# Designing a minibinder against Interferon a3-like

The binder covered a helical stretch of the target and the loop that follows it, a surface where valines and a leucine lie among lysines and arginines. The target was Interferon a3-like from Aplocheiloidei, and the binder had 64 residues.

Target sequence: MVRSTSSIFILCSVLSSALGCDWFTRYSDLRNSSRVLIEVMGGEFTHEECHEPFPSKRYSSMRESEVQSQLIFIRDSMKQIFDLFRYSNVSSASWDPVKFQDFLETINRQIQELNNCISNPDQQARRGVKKYFRNLKVVTLSRTGESRTSWEILRKETKLHLDQLEILGNQAKDKMLTGGAK

Starting binder: NDDDNLSDDEKKDRDRYLFRELFDGQRENGGRFTDFHRRMIAEIIEDEEFGEEVFQEIKREYSQ

The predicted pose of the binder on its target:
């Protein structure tokens, strides 16, 4: 063994690449943090209705898609969640500012780690993802301004999205780990 | 997905709905365009095949 110590590090690196990326290990911690933070940065979730239908059919369809499509969808959905809050004045929500900042950082890190798992990181999800989140913003934030009520609806919707992305992420992980064994 | 199967009229109707929400919201917020409303209008115009056309249509509708 010419590089016994280096060969061990090279082998571990190659195995990580073959199983996907560090995202599956590091992402699990980040996913848990983001799902906890969106919940604990505010109070009990609102009972107010969101008037943009939740895209349950899109999530069901993505369950049947190939792993690379699933990862692109998760990354771009995370990017839309990040942008949902950064372009607006959220001060009226009265959220814990430290937890809110940590939430945004955790989402941004998941985007970065997912890029390492996507074969062509420049590839984007279908336009439907971007259009849904744009429409969600228009329907919830256009009327009565950026009120606490509106932001609480979006915090609740964001939790629902993170829950669905968790399910999809676990399916993508399982497909990558067992893809050759089918 | 849905956009790939929509007729031109259906695409325009969706754009009309969104612009009406924005113009109604502007009126409810004191009649001024906020940075939010301007950004959403710009995004729809840029992203939608008929965005500019429908924006001008709805703008005229709200000027009456």
């Amino acid at each position: 063994m010419v590089r016994s110590t280096s060969s061990i590090f090279i082998l571990c690196s190659v195995l990580s690449s073959a199983l996907g990326c560090d995202w599956f290990t590091r992402y699990s911690d980040l996913r848990n943090s983001s799902r906890v933070l969106i919940e604990v940065m505010g109070g009990e979730f609102t009972h107010e209705e969101c008037h943009e239908p939740f895209p349950s059919k899109r999530y069901s369809s993505m369950r049947e898609s190939e792993v690379q499509s699933q990862l692109i969808f998760i990354r771009d959905s995370m990017k839309q969640i990040f942008d949902l809050f950064r372009y607006s004045n959220v001060s009226s929500a009265s959220w814990d500012p430290v937890k809110f900042q940590d939430f945004l950082e955790t989402i941004n890190r998941q985007i970065q780690e997912l890029n390492n798992c996507i074969s062509n990181p420049d590839q984007q999800a279908r336009r439907g993802v971007k259009k849904y989140f744009r429409n969600l913003k228009v329907v919830t934030l256009s009327r009565t301004g950026e009120s606490r009520t509106s932001w609480e609806i979006l915090r609740k919707e964001t939790k629902l999205h993170l829950d669905q992305l968790e399910i999809l992420g676990n399916q993508a992980k399982d497909k990558m780990l067992t893809g050759g064994a089918k | 997905n849905d956009d790939d199967n929509l007729s031109d009229d259906e695409k325009k109707d969706r754009d009309r709905y969104l612009f009406r929400e924005l113009f109604d919201g502007q009126r409810e917020n004191g009649g001024r365009f906020t940075d939010f409303h301007r950004r959403m209008i710009a995004e729809i115009i840029e992203d939608e095949e008929f965005g500019e056309e429908v924006f001008q249509e709805i703008k005229r509708e709200y000027s009456q």

At the start, binder Leu18 and Leu22 in helix 1 and Phe36 and Met40 in helix 2 rested on the patch formed by target Lys137, Val138 and Leu141. Acidic binder residues paired with target Lys131, Arg134 and Arg143 around it.

All structures and binding changes here came from a computer model's assessment of predicted interfaces, not from measurement. Each trial altered the binder and was compared with the running best, initially the starting design.

## Trial 1: p.Arg39Asn

The substitution p.Arg39Asn ranked far worse. Arg39, in helix 2, had only grazed target Tyr87, yet with the shorter, neutral asparagine the binder could not be placed reliably. So faint a contact did not explain the loss.

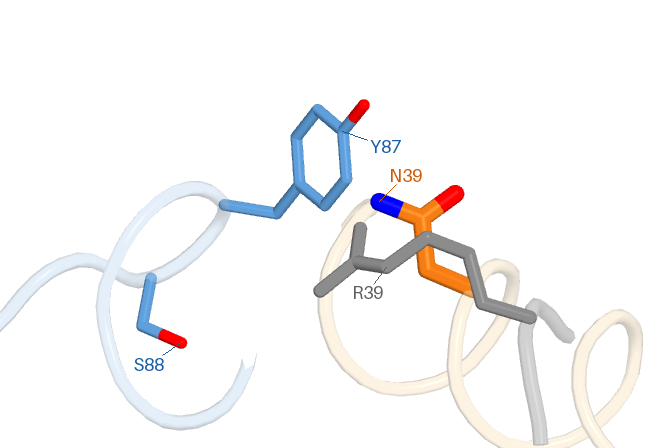
The p.Arg39Asn site with target Tyr87 and Ser88, showing the old side chain in gray, the new in orange and target residues in blue. The close-ups each come from a single predicted structure, whose polar contacts are dashed; the description keeps to bonds found in a majority of the models.

## Trial 2: p.Glu21Ser, p.Phe36Met and p.Glu43Leu

Together, p.Glu21Ser, p.Phe36Met and p.Glu43Leu were computed to be strongly unfavorable. In helix 1, position 21 traded a salt bridge with target Arg143 for hydrogen bonds to Ser142. In helix 2, Met36 kept target Leu141 but shifted from Lys137 toward Gly145 and Glu146, while Leu43 settled against Arg134. Binder Leu18 also lost target Val138. No one substitution could be blamed.

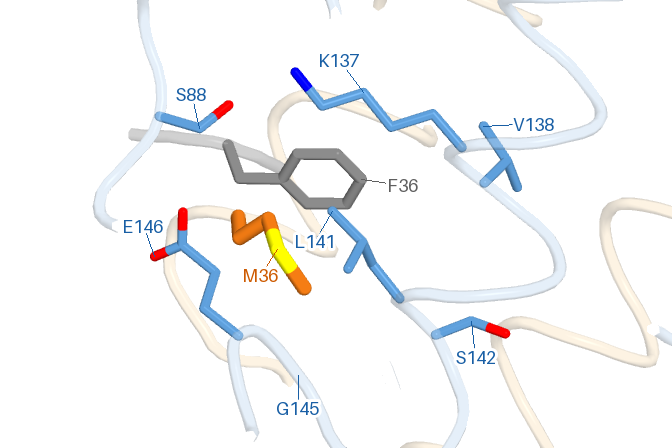
The p.Phe36Met site with target Lys137, Leu141, Gly145 and Glu146.

## Trial 3: p.Asn1Phe, p.Tyr17Ala and p.Glu43Thr

A variant carrying p.Asn1Phe, p.Tyr17Ala and p.Glu43Thr ranked much worse and had no dependable placement. The terminal Asn1 had brushed target Arg58 and Arg126, and Glu43 had brushed Arg134. Tyr17, in helix 1, had covered target Val139, which alanine would struggle to reach, but the effects could not be separated.

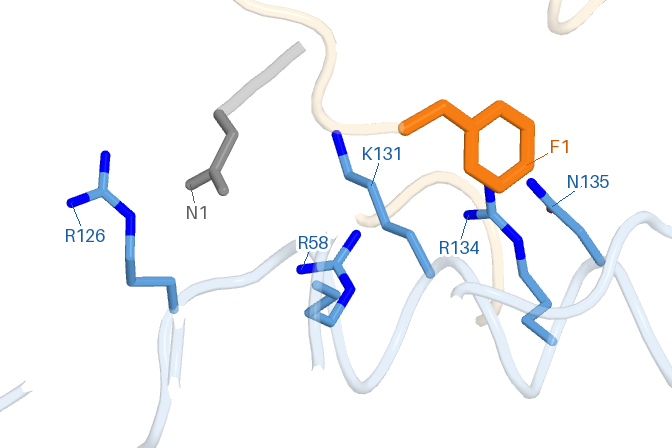
Overlay of p.Asn1Phe with target Arg58 and Arg126.

## Trial 4: p.Glu43Ala

On its own, p.Glu43Ala was computed to be highly unfavorable, leaving the binder's position uncertain. Although Glu43 scarcely met target Arg134, its negative charge may have suited this basic surface without needing close contact.

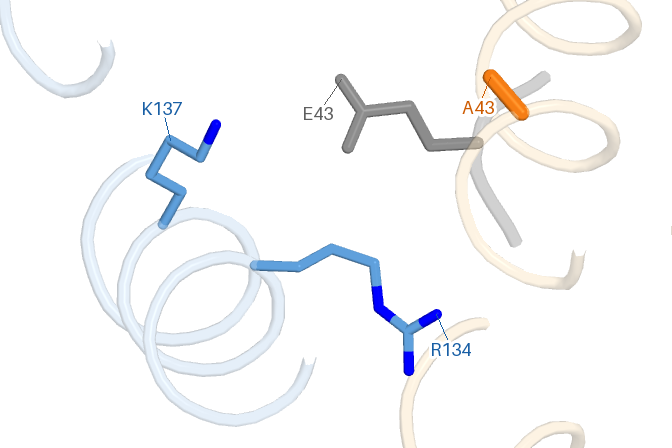
Overlay of p.Glu43Ala with target Arg134 and Lys137.

## Trial 5: p.Leu18Phe, p.Asp24Glu and p.Phe36Tyr

The combination of p.Leu18Phe, p.Asp24Glu and p.Phe36Tyr ranked worse, and the binder docked differently. Position 18 left target Asn135 and Val138 for Asn170, Gln171 and Asp174, and position 24, in helix 1, lost its salt bridge to Arg143. Tyr36 lay against target Phe45, Lys156, Lys159 and Leu160, hydrogen bonding to Asp163 and the Leu160 backbone. The bulkier side chains may have fitted the original patch poorly.

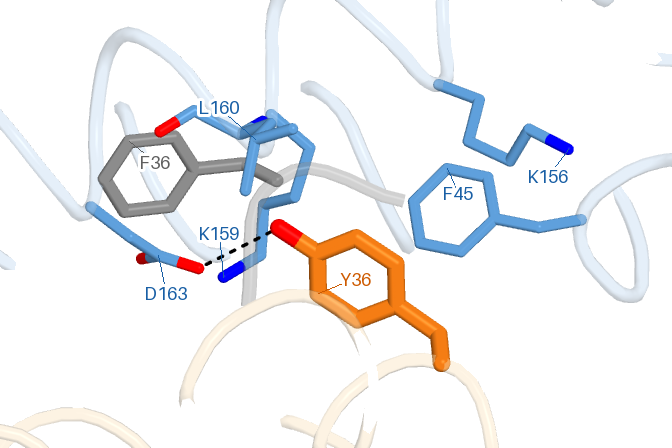
Overlay of p.Phe36Tyr with target Phe45, Lys156, Lys159, Leu160 and Asp163.

## Trial 6: p.Arg14Gln, p.Glu21Asp and p.Asp24Gly

Changing helix 1 with p.Arg14Gln, p.Glu21Asp and p.Asp24Gly was computed to be very unfavorable, and no trustworthy arrangement emerged. Arg14 had lightly touched target Asn135, while Glu21 and Asp24 had paired with Arg143. Shortening one acid and removing the other may have undone that pairing, and glycine can also destabilize a helix.

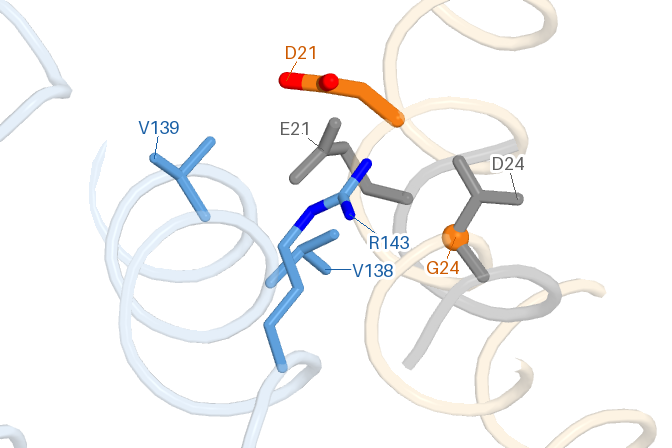
Overlay of p.Glu21Asp and p.Asp24Gly with target Val138, Val139 and Arg143.

## Trial 7: p.Glu43Lys

Reversing a charge with p.Glu43Lys ranked far worse, and the binder again lacked a reliable placement. Lysine would put positive charge near target Arg134 and Lys137. Since neutral alanine had also fared badly, loss of the acid was a likelier common cause than repulsion alone.

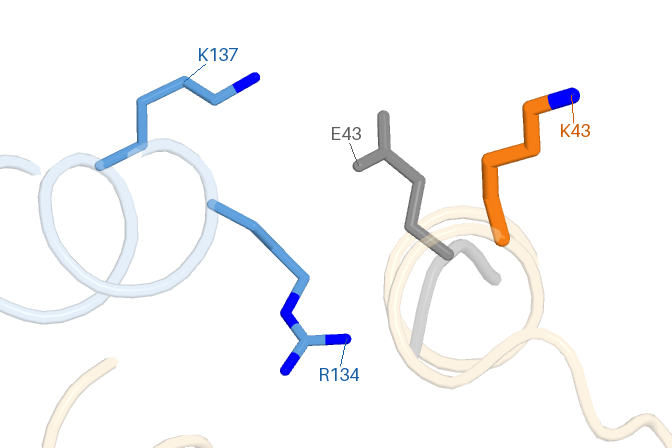
Overlay of p.Glu43Lys with target Arg134 and Lys137.

## Trial 8: p.Ile44Ser

With p.Ile44Ser, the design ranked much worse. Ile44, in helix 2, had leaned on target Arg134, whose long side chain offers some nonpolar surface. The small, polar serine probably could not replace that support. The binder adopted another orientation, with Ser44 hydrogen bonding to target Arg63 and Gln164.

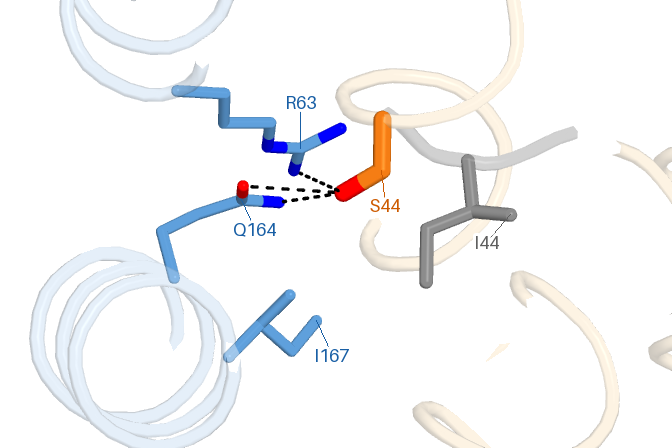
Overlay of p.Ile44Ser with target Arg63, Gln164 and Ile167.

## Trial 9: p.Glu21Leu

The substitution p.Glu21Leu ranked better and was carried forward in a new running best. Position 21 gave up its salt bridge to target Arg143 and lay against Val138 and Val139 instead. Binder Asp24 also lost Arg143, and Asp4 lost Arg127. Covering the valines with a hydrophobic side chain apparently outweighed these salt bridges, which often contribute little when exposed to water.

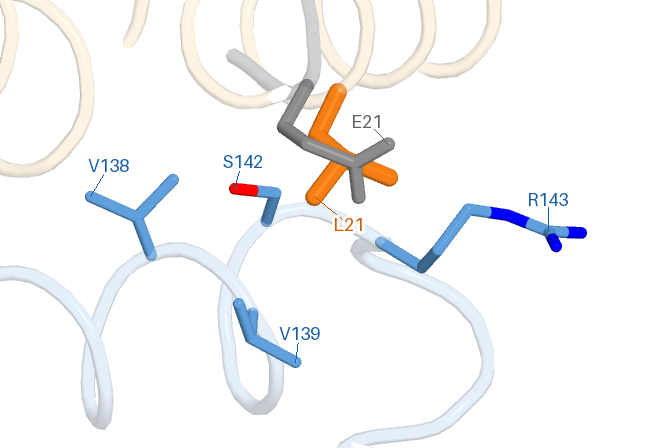
The p.Glu21Leu site with target Val138, Val139, Ser142 and Arg143.

## Trial 10: p.Asp2Val, p.Leu21Arg and p.Phe36Leu

Adding p.Asp2Val, p.Leu21Arg and p.Phe36Leu to the running best was computed to be strongly unfavorable. Position 2, in the opening loop, lost a salt bridge to target Arg58, and Leu36 kept Leu141 but slid from Lys137 toward Gly145 and Glu146. Arg21 only skimmed target His51, Val139 and Ser142. Losing the leucine's cover of the valines was a plausible cause, though it was not tested alone.

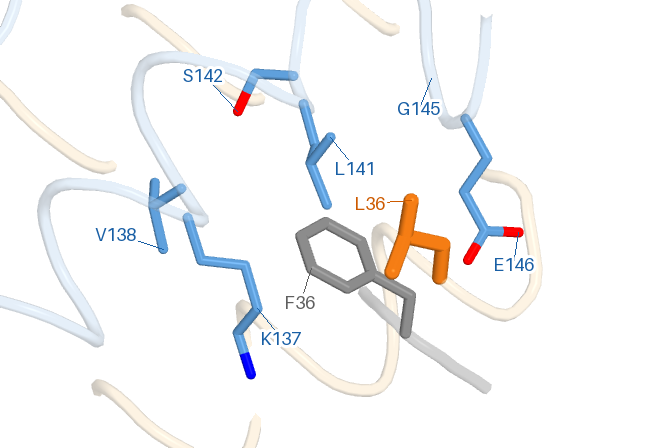
The p.Phe36Leu site with target Lys137, Leu141, Gly145 and Glu146.

## Trial 11: p.Asp2Ala, p.Leu18Val and p.Leu22Ile

The set p.Asp2Ala, p.Leu18Val and p.Leu22Ile ranked far worse. Ala2 lost the salt bridge to target Arg58, Val18 kept Val138 but lost Asn135, and Ile22 hardly reached Val138. Binder Arg14 also came near the like-charged target Lys131. Valine and isoleucine branch close to the backbone, so they may have fitted less snugly than leucine despite being hydrophobic.

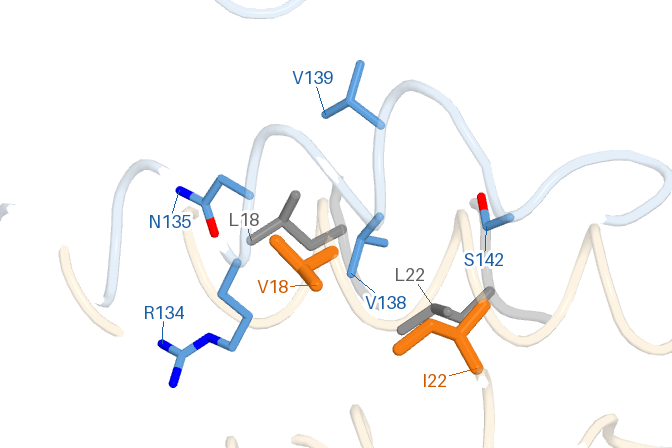
The p.Leu18Val and p.Leu22Ile sites with target Asn135, Val138 and Ser142.

## Trial 12: p.Phe36Tyr

Tried alone, p.Phe36Tyr was computed to be very unfavorable. The ring still rested on target Lys137 and Leu141 and gained a hydrogen bond to the Lys137 backbone, while binder Asp2 lost target Arg58. These contacts did not account for so large a drop, although burying a polar hydroxyl may have been costly.

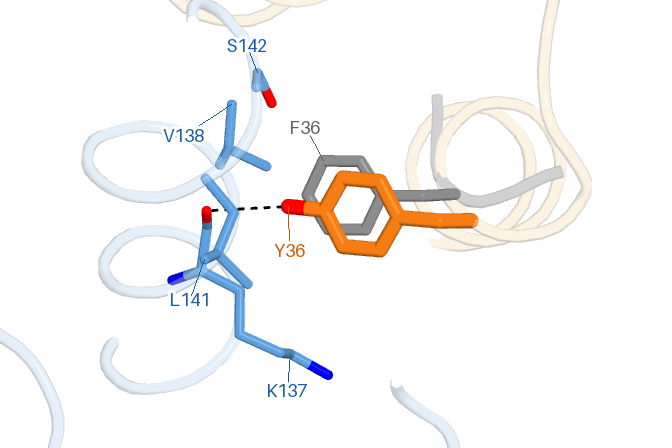
The p.Phe36Tyr site with target Lys137, Val138, Leu141 and Ser142.

## Trial 13: p.Phe36Leu

By itself, p.Phe36Leu ranked about level with the running best and was not kept. Leu36 retained target Leu141 and exchanged Lys137 for Glu146, while binder Glu43 gained a salt bridge to Lys137. An aromatic ring thus seemed unnecessary here. Binder Asp2 also lost target Arg58 with no net penalty, strengthening the suspicion that Arg21 had hurt trial 10.

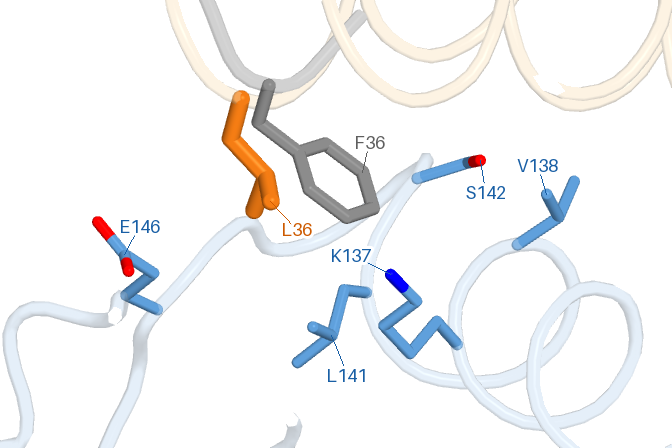
The p.Phe36Leu site with target Lys137, Leu141 and Glu146.

## Trial 14: p.Glu48Leu

The substitution p.Glu48Leu ranked much worse. Glu48, in the loop after helix 2, had formed salt bridges with target Lys131 and Arg134. Leucine preserved the packing against Arg134 but could not pair with either charge. Binder Glu43 and Asp47 gained salt bridges, which evidently did not compensate.

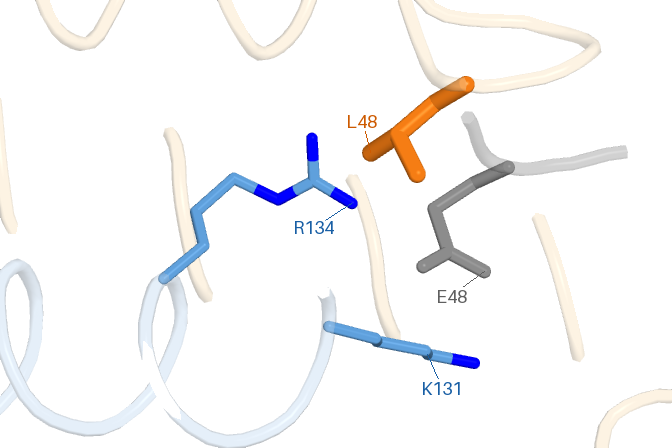
The p.Glu48Leu site with target Lys131 and Arg134.

## Trial 15: p.Arg14Lys, p.Asp15Leu and p.Asp47Glu

Together, p.Arg14Lys, p.Asp15Leu and p.Asp47Glu were computed to be favorable, and all were kept. Position 14 went from grazing target Asn135 to forming a salt bridge with Glu52. Position 15, also in helix 1, had no stable target contact before or after. In helix 2, Glu47 kept the salt bridge to target Arg134 but lost Arg127, and elsewhere binder Leu21 lost Val138 while retaining Val139. The new charge pair may have helped, but no substitution was isolated.

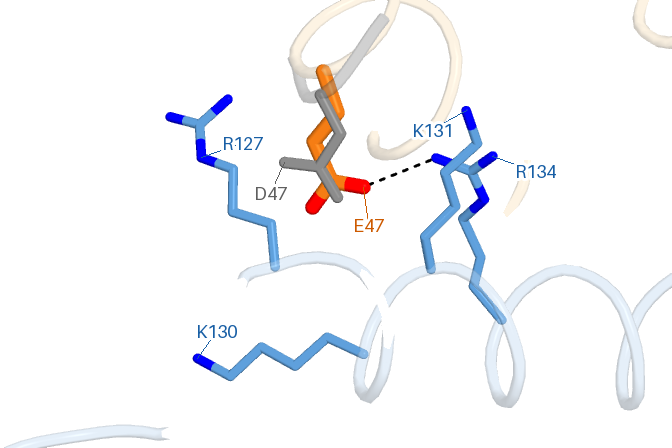
The p.Asp47Glu site with target Arg127, Lys130, Lys131 and Arg134.

## The final design

The overall best carried p.Arg14Lys, p.Asp15Leu, p.Glu21Leu and p.Asp47Glu. It ranked far better than the start, and its interface was predicted with confidence.

Final binder: NDDDNLSDDEKKDKLRYLFRLLFDGQRENGGRFTDFHRRMIAEIIEEEEFGEEVFQEIKREYSQ

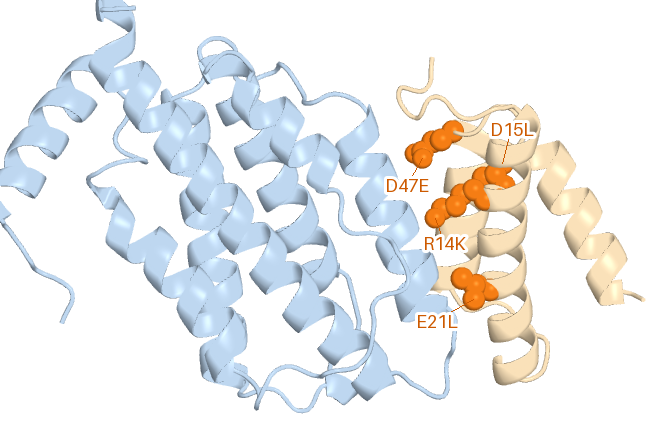
The whole final complex, with the target in pale blue, the binder in pale orange and side chains that differ from the start as orange spheres.

## What this target wants from a binder

The predictions favored a hydrophobic center, with binder leucines 18, 21 and 22 over target Val138 and Val139. They also favored phenylalanine or leucine at binder position 36 against target Leu141, and Ile44 against target Arg134. Binder Met40, never varied, covered target Lys137 and Val138.

Around that center they favored complementary charge, most clearly binder Glu48 at target Lys131 and Arg134, with Glu43 nearby. Binder Glu47 at Arg134, Lys14 at Glu52, Glu28 at Arg143 and His37 at Ser142 completed the modelled interface, though none was tested alone.

They argued against Tyr36, Ser44, Asn39 and removing the acid at 43 or 48. On weaker evidence from combined substitutions, they also disfavored polar or charged side chains at 21 and replacing the leucines at 18 and 22.